The target is the BEACH-type PH domain of mouse lysosomal-trafficking regulator. The site spans its N-terminal strand, neighbouring strands with hydrophobic side chains, and an adjoining acidic stretch of loop and helix.

Target sequence: AASESIRVNRRCISVAPSRETAGELLLGKCGMYFVEDNASDAVESSSLQGELEPASFSWTYEEIKEVHRRWWQLRDNAVEIFLTNGRTLLLAFDNNKVRDDVYQSIL

Starting nanobody: EVQLVESGGGLVQPGRSLTLSCAASGFTPNTYFSGWYRQAPGKQRELVAAIIGDTTLYADSVKGRFTISRDNAKNSIYLQMNSLRPEDTALYYCAAPGSGYLSYRYWGQGTQVTVSS

Predicted structure:
Amino acid sequence: AASESIRVNRRCISVAPSRETAGELLLGKCGMYFVEDNASDAVESSSLQGELEPASFSWTYEEIKEVHRRWWQLRDNAVEIFLTNGRTLLLAFDNNKVRDDVYQSIL
Amino acid sequence: EVQLVESGGGLVQPGRSLTLSCAASGFTPNTYFSGWYRQAPGKQRELVAAIIGDTTLYADSVKGRFTISRDNAKNSIYLQMNSLRPEDTALYYCAAPGSGYLSYRYWGQGTQVTVSS
Repeated sequence: AASESIRVNRRCISVAPSRETAGELLLGKCGMYFVEDNASDAVESSSLQGELEPASFSWTYEEIKEVHRRWWQLRDNAVEIFLTNGRTLLLAFDNNKVRDDVYQSIL
Repeated sequence: EVQLVESGGGLVQPGRSLTLSCAASGFTPNTYFSGWYRQAPGKQRELVAAIIGDTTLYADSVKGRFTISRDNAKNSIYLQMNSLRPEDTALYYCAAPGSGYLSYRYWGQGTQVTVSS
């Protein structure tokens, strides 16, 4: 099994149409990972929405089609990631400086 | 009831080792993600080690000293901590998502590790 160091570890909100989920973005050497904070809310949400949406998810740098800086809730603090499989991710950070650091680390 | 229970913490001298254990109760942990976090007094919780798929990840401060592992037959997650330092003093928590319907991450209550002379 592969082992890697955490290059970047930043708190963020994963923004989806149905809800906003606080968690942590981890950038490794080969992969990127979002890990959700709150299991008790997630359990209740999972029961209501079925069980097809995982709480934590990952992708590789090679699976990224596009990465864009975005505004979210009138703040210039987000990154939108388009994956090759058609999935999109919107991650909002504390401020534009943290967001820009993450954006540059993904590129 | 669904819960994660940590154990194995204690007071140890610098340079010593501890093995933390985390057992799942009331659910079968999803094997995709398993993690150990820690929270020192006055600090935010930080990720120390994780298994994500076939990859392990470590914070730079612990890489080479700590090893995360998982025993799926026992529904258990472990953290072997070697060469402990006073900076490792913290409340240690495990996290794992459930399998099937319960794909969200669960948190334990924590086990205290104190490294002091």

All structures and outcomes here are computed, and none comes from an assay. Numbering runs sequentially along each chain, not by an antibody scheme, and residues are the binder's unless marked as the target's.

Initially, CDR2 pairs backbone to backbone with the target's N-terminal strand, Phe33 rests on target Val35, and Arg105 forms a salt bridge with target Asp37. Each variant is built from and compared with the best so far, the working design.

## Variant 1

What happens with arginine in place of Leu102 and alanine in place of Ser103, both in CDR3?

Prediction: Binding is essentially unchanged in the model, so neither is kept. The pose shifts, and position 102 grazes target Asn38 instead of target Ser46. Unlike serine, Ala103 packs against that asparagine and makes a backbone hydrogen bond to it, without net benefit.

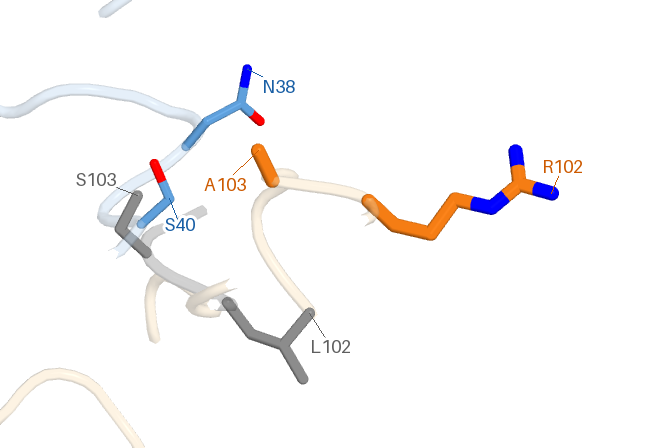
Arg102 and Ala103 near target Asn38 and Ser40, with old side chains gray, new ones orange and target residues blue. Here and below, any dashes link polar atoms that lie close in one sampled model; only those that persist from model to model count as bonds in the text.

## Variant 2

What about phenylalanine in place of Pro29 in CDR1 and valine in place of Thr55 in CDR2?

Prediction: The predicted effect is neutral, and the working design stays. In a shifted pose, Val55 settles against target Ala2, which threonine only brushes. Neither side chain at 29 holds a target contact.

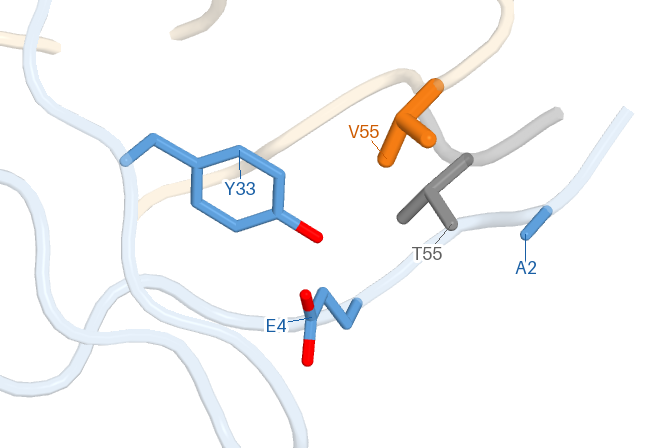
Val55 with target Ala2, Glu4 and Tyr33.

## Variant 3

How does CDR3 fare with tyrosine in place of Pro97 and arginine in place of Tyr104?

Prediction: Predicted binding is improved, and both mutations are kept. Where proline has no steady contact, Tyr97 lies against target Val35, Glu36 and Ala39 and hydrogen-bonds to the glutamate's backbone. Position 104 gives up its packing against target Ala42. The pose shifts, bringing Tyr37 and Arg105 to target Glu24. Tyrosine's ring and hydroxyl plausibly suit this partly polar surface, but neither mutation is tested alone.

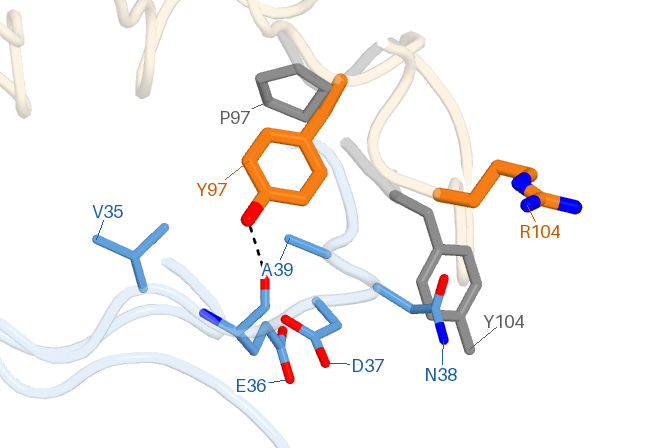
Tyr97 and Arg104 with target residues Val35 to Ala39.

## Variant 4

What follows from arginine in place of both Tyr97 and Gly100 in CDR3?

Prediction: This variant is less likely to bind, by the model, and is dropped. As the pose shifts, Arg97 forms a salt bridge with target Glu36, and Arg100 with target Glu51. These apparently fail to offset the losses, which include tyrosine's hydrogen bond and its packing against target Val35 and Ala39.

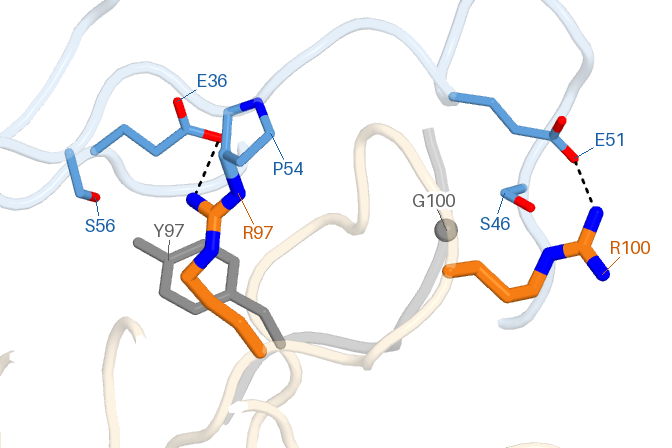
Arg97 and Arg100 with target Glu36, Glu51 and Pro54.

## Variant 5

What does arginine in place of Ser99 do in CDR3?

Prediction: Predicted binding is unchanged, so serine stays. Serine skims target Asp41, while arginine finds no lasting partner. Arg104 gains a salt bridge with target Glu51, to no evident advantage.

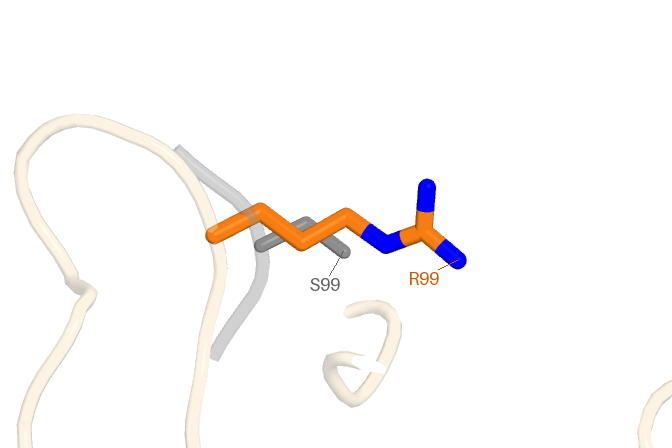
Arginine in place of Ser99, with no target residue close enough to draw.

## Variant 6

Does leucine in place of Thr56 in CDR2 matter?

Prediction: The predicted effect is slightly positive, and leucine joins the working design. Threonine's hydrogen bond to target Ser3 gives way to packing against target Ala1 and Ser3, while backbone pairing with target Ala2 and Glu4 persists. Tyr58 also meets target Ser3. The larger nonpolar side chain may cover the strand's end a little better.

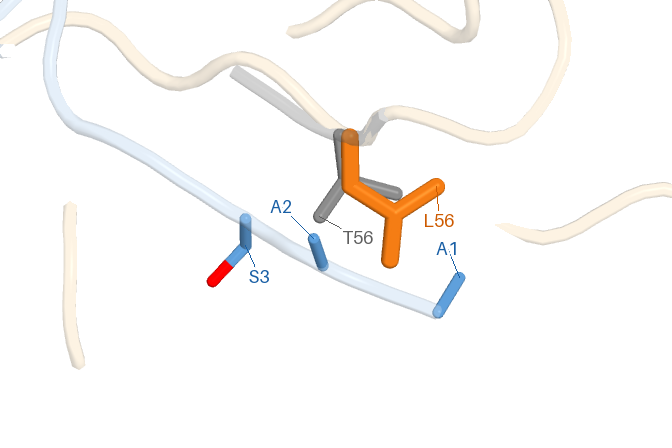
Leu56 with target Ala1, Ala2 and Ser3.

## Variant 7

With Leu56 present, what comes of arginine in place of Ser99?

Prediction: The variant is about as likely to bind, by the model, and is set aside. Previously unengaged, position 99 forms a salt bridge with target Glu51. However, the pose shifts and Tyr37 loses target Glu24, so gains and losses may cancel.

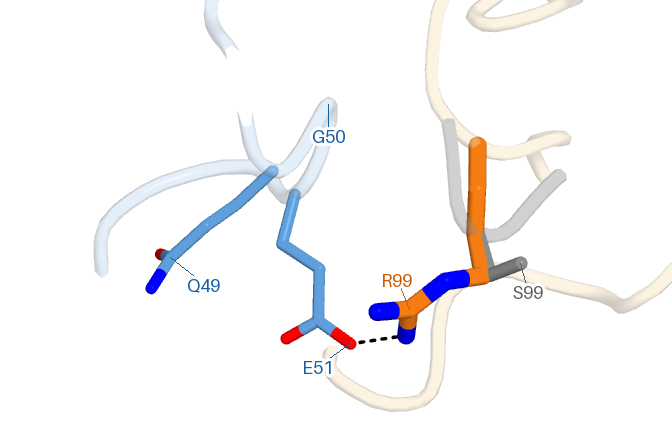
Arg99 with target Gln49, Gly50 and Glu51.

## Variant 8

How does serine in place of Asn30 in CDR1 fare?

Prediction: Predicted binding holds level, and asparagine stays. It has no steady target contact, and serine only brushes target Pro54, suggesting a peripheral position in this pose.

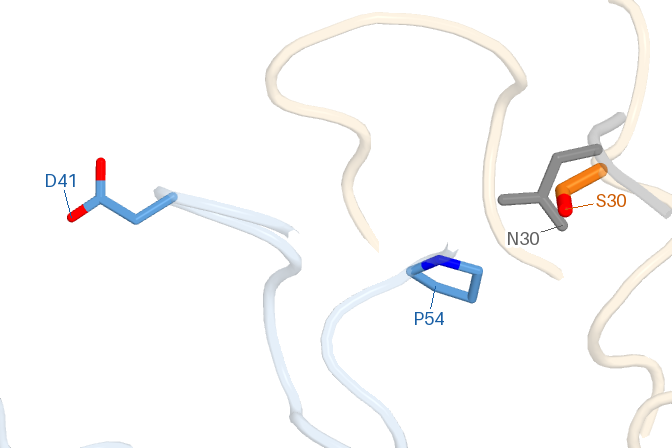
Ser30 with target Asp41 and Pro54.

## Variant 9

What changes with asparagine in place of Leu102 in CDR3?

Prediction: The predicted effect is negligible, so leucine remains. Both side chains rest against target Ser40, a small polar residue that seems indifferent to whether its neighbour is hydrophobic.

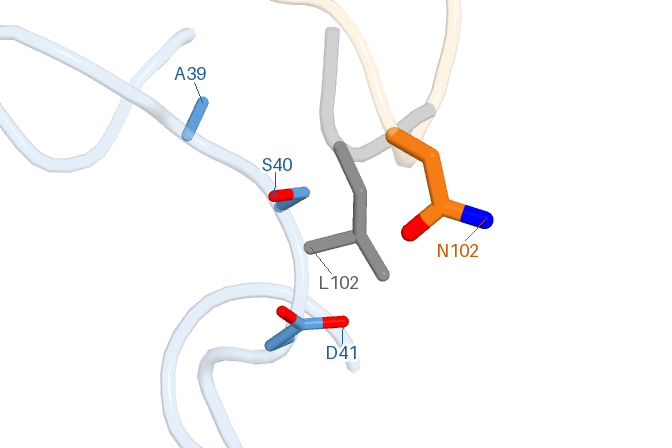
Asn102 with target Ala39, Ser40 and Asp41.

## Variant 10

What about tyrosine in place of Phe33 in CDR1 and glycine in place of Leu102?

Prediction: Predicted binding is unchanged, and neither is adopted. Either ring at 33 covers target Val35. Glycine trades packing against target Ser40 for glancing contacts around target Glu44. Thr31 gains hydrogen bonding to target Glu53, perhaps balancing Arg105's lost salt bridge with target Glu24.

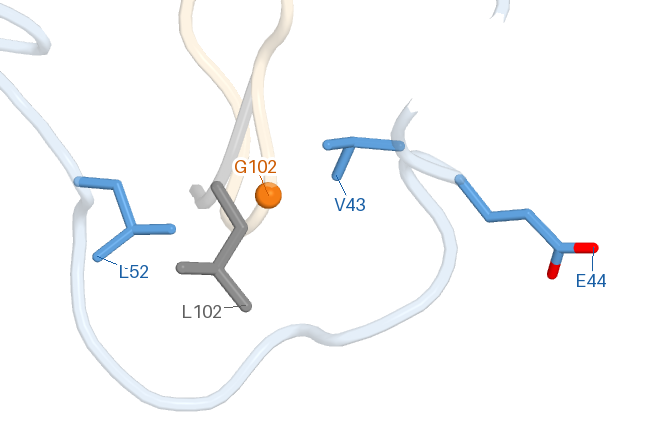
Gly102 with target Val43, Glu44 and Leu52.

## Variant 11

What results from asparagine in place of Thr31 in CDR1 and arginine in place of Tyr101 in CDR3?

Prediction: The pair has a neutral predicted effect and is not kept. Position 31 stays unengaged. Arg101 gives up tyrosine's packing against target Leu52 without finding a partner, though Tyr32 and Phe33 reach target Ala55 and may compensate.

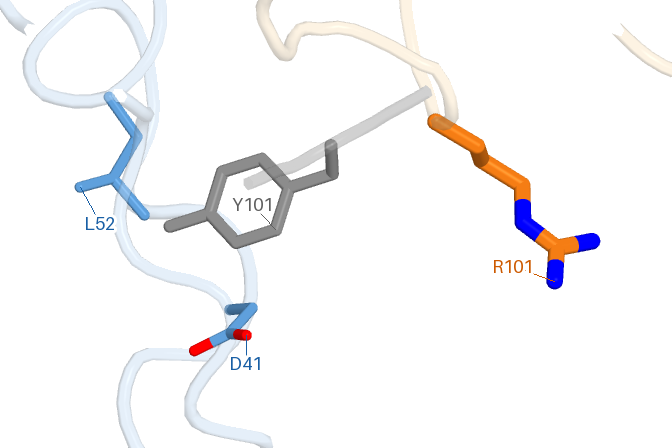
Arg101 with target Asp41 and Leu52.

## Variant 12

How does CDR3 respond to methionine in place of Gly100 and histidine in place of Arg105?

Prediction: Predicted binding is greatly reduced, and both are discarded. The binder cannot be placed reliably, so its new contacts are unknown. Histidine, shorter and mostly uncharged, probably cannot maintain Arg105's salt bridges with target Glu24 and Asp37. Replacing flexible Gly100, which has no steady contact, could also disturb the loop.

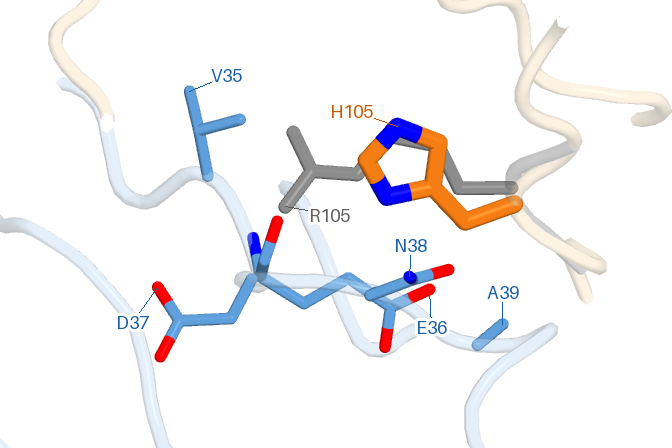
His105 with target residues Val35 to Ala39.

## Variant 13

What does valine in place of Ile52 do in CDR2?

Prediction: The predicted effect is negative, so isoleucine stays. Ile52 sits against the ring of target Tyr33, whereas valine, one carbon smaller, only grazes target Val35 and Ser56. This hydrophobic patch seems to need the longer reach.

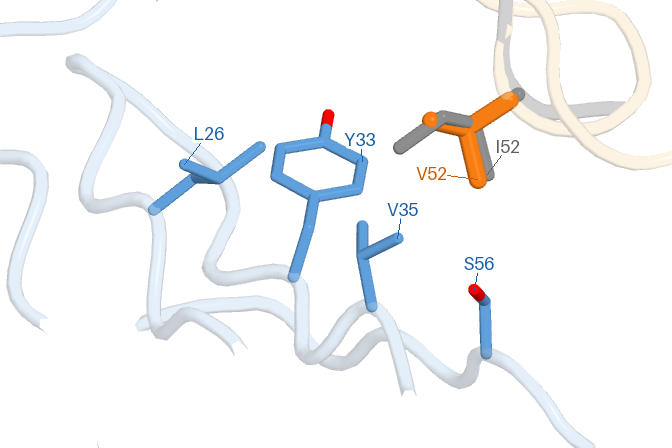
Val52 with target Leu26, Tyr33, Val35 and Ser56.

## Variant 14

What happens with arginine in place of both Tyr97 and Tyr101?

Prediction: Binding is about equally likely, by the model, and the working design stands. Position 97 exchanges packing against target Asn38 and Ala39, and a hydrogen bond to the target backbone, for a salt bridge with target Glu36 and a hydrogen bond to target Ser56. Position 101 moves from target Leu52 to target Pro54. New Tyr32 contacts around target Phe57 may help even the trade.

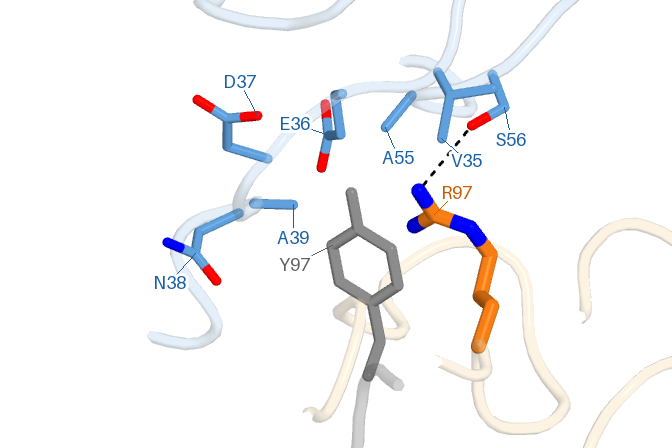
Arg97 with target Glu36, Asn38, Ala39 and Ser56.

## Variant 15

What comes of serine in place of Asn30, arginine in place of Tyr101 and alanine in place of Ser103?

Prediction: Predicted binding is greatly improved, and all three are carried forward. Position 101 leaves target Leu52 for a salt bridge with target Glu44 in the helix. Ala103 pairs its backbone with target Ala39 and Ser40, which serine only skims, and Arg105 adds backbone pairing with target Asp37. Position 30 remains unengaged. Each mutation has appeared in a neutral variant, so the combination may be what seats CDR3 along this acidic stretch.

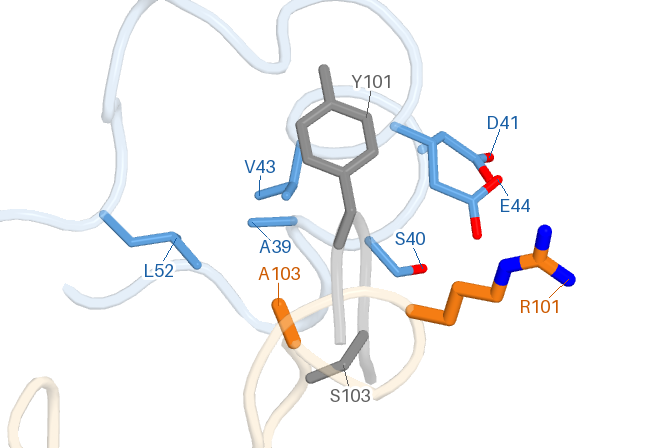
Arg101 and Ala103 with target Ala39, Ser40, Glu44 and Leu52.

## Variant 16

What about tyrosine in place of Phe33, arginine in place of Tyr97 and tyrosine in place of Leu102?

Prediction: The predicted effect is strongly negative, and none is kept. Position 33 still covers target Val35, and position 102, previously free, just brushes target Ala42. Arg97 keeps the hydrogen bond to the backbone of target Glu36 but loses target Ala39. Ala103's backbone pairing also disappears, suggesting a loosened CDR3, though no single mutation can be blamed.

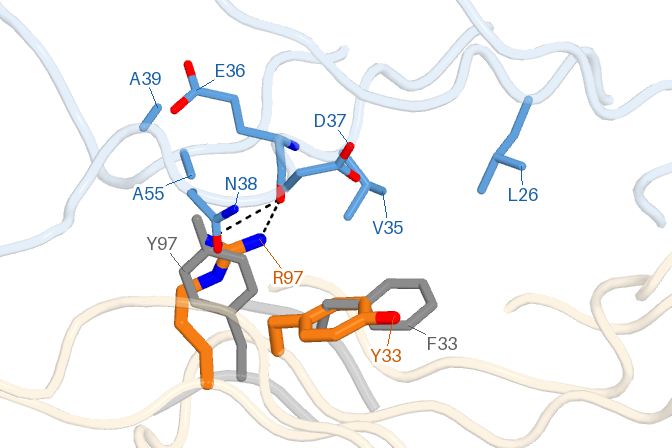
Binder Tyr33 and Arg97 with target Leu26, Val35, Glu36 and Ala39.

## Variant 17

How does isoleucine in place of Tyr32 in CDR1 fare?

Prediction: By the model, it is less likely to bind, so tyrosine stays. Tyr32 lies against target Val35 and hydrogen-bonds to the backbone of target Phe34 and Glu36, whereas isoleucine meets only target Ala55. Tyr97 and Ala103 also lose bonds to the target backbone, so Tyr32's ring and hydroxyl may help position CDR3.

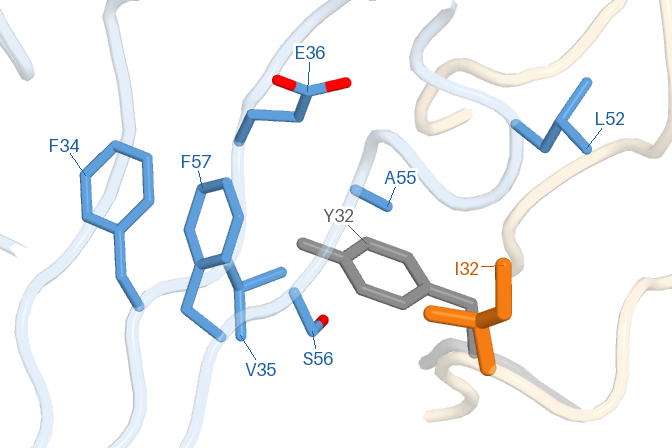
Ile32 with target Phe34, Val35, Glu36 and Ala55.

## What the predictions favor

The best design is variant 15, which carries Ser30, Leu56, Tyr97, Arg101, Ala103 and Arg104. Its predicted binding is greatly improved over the start, with moderate confidence in the interface.

Final sequence: EVQLVESGGGLVQPGRSLTLSCAASGFTPSTYFSGWYRQAPGKQRELVAAIIGDTLLYADSVKGRFTISRDNAKNSIYLQMNSLRPEDTALYYCAAYGSGRLARRYWGQGTQVTVSS

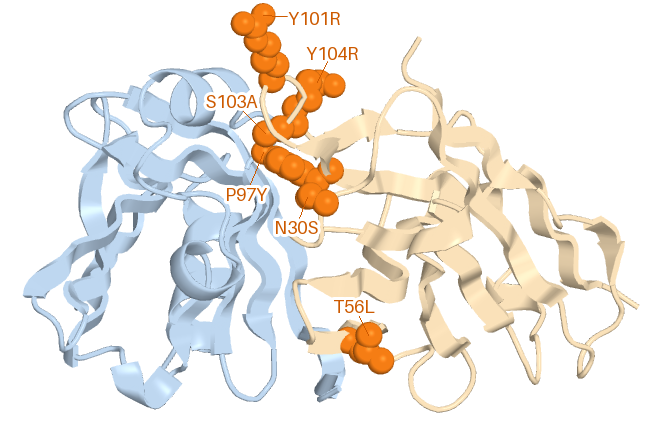
The final complex, with the target pale blue, the binder pale orange and mutated side chains as orange spheres.

The predictions favor a CDR2 backbone paired with the target's N-terminal strand through positions 56 and 58, with leucine slightly preferred to threonine at 56. Beside it, hydrophobic Phe33, Leu47, Ile52 and Leu57 cover target Ile6, Leu26, Tyr33 and Val35. Tyrosines at 32 and 97 combine packing with hydrogen bonds to the target backbone. Arg101 and Arg105 meet target Glu44, Glu24 and Asp37, while small Ala103 lies backbone to backbone with the target.

The predictions argue against shortening Ile52 or putting isoleucine at 32. Replacing Tyr97 or Arg105 also looks risky, although that evidence comes from combined mutations. Adding a salt bridge is not enough in itself: charge appears to help when packing and backbone hydrogen bonds accompany it.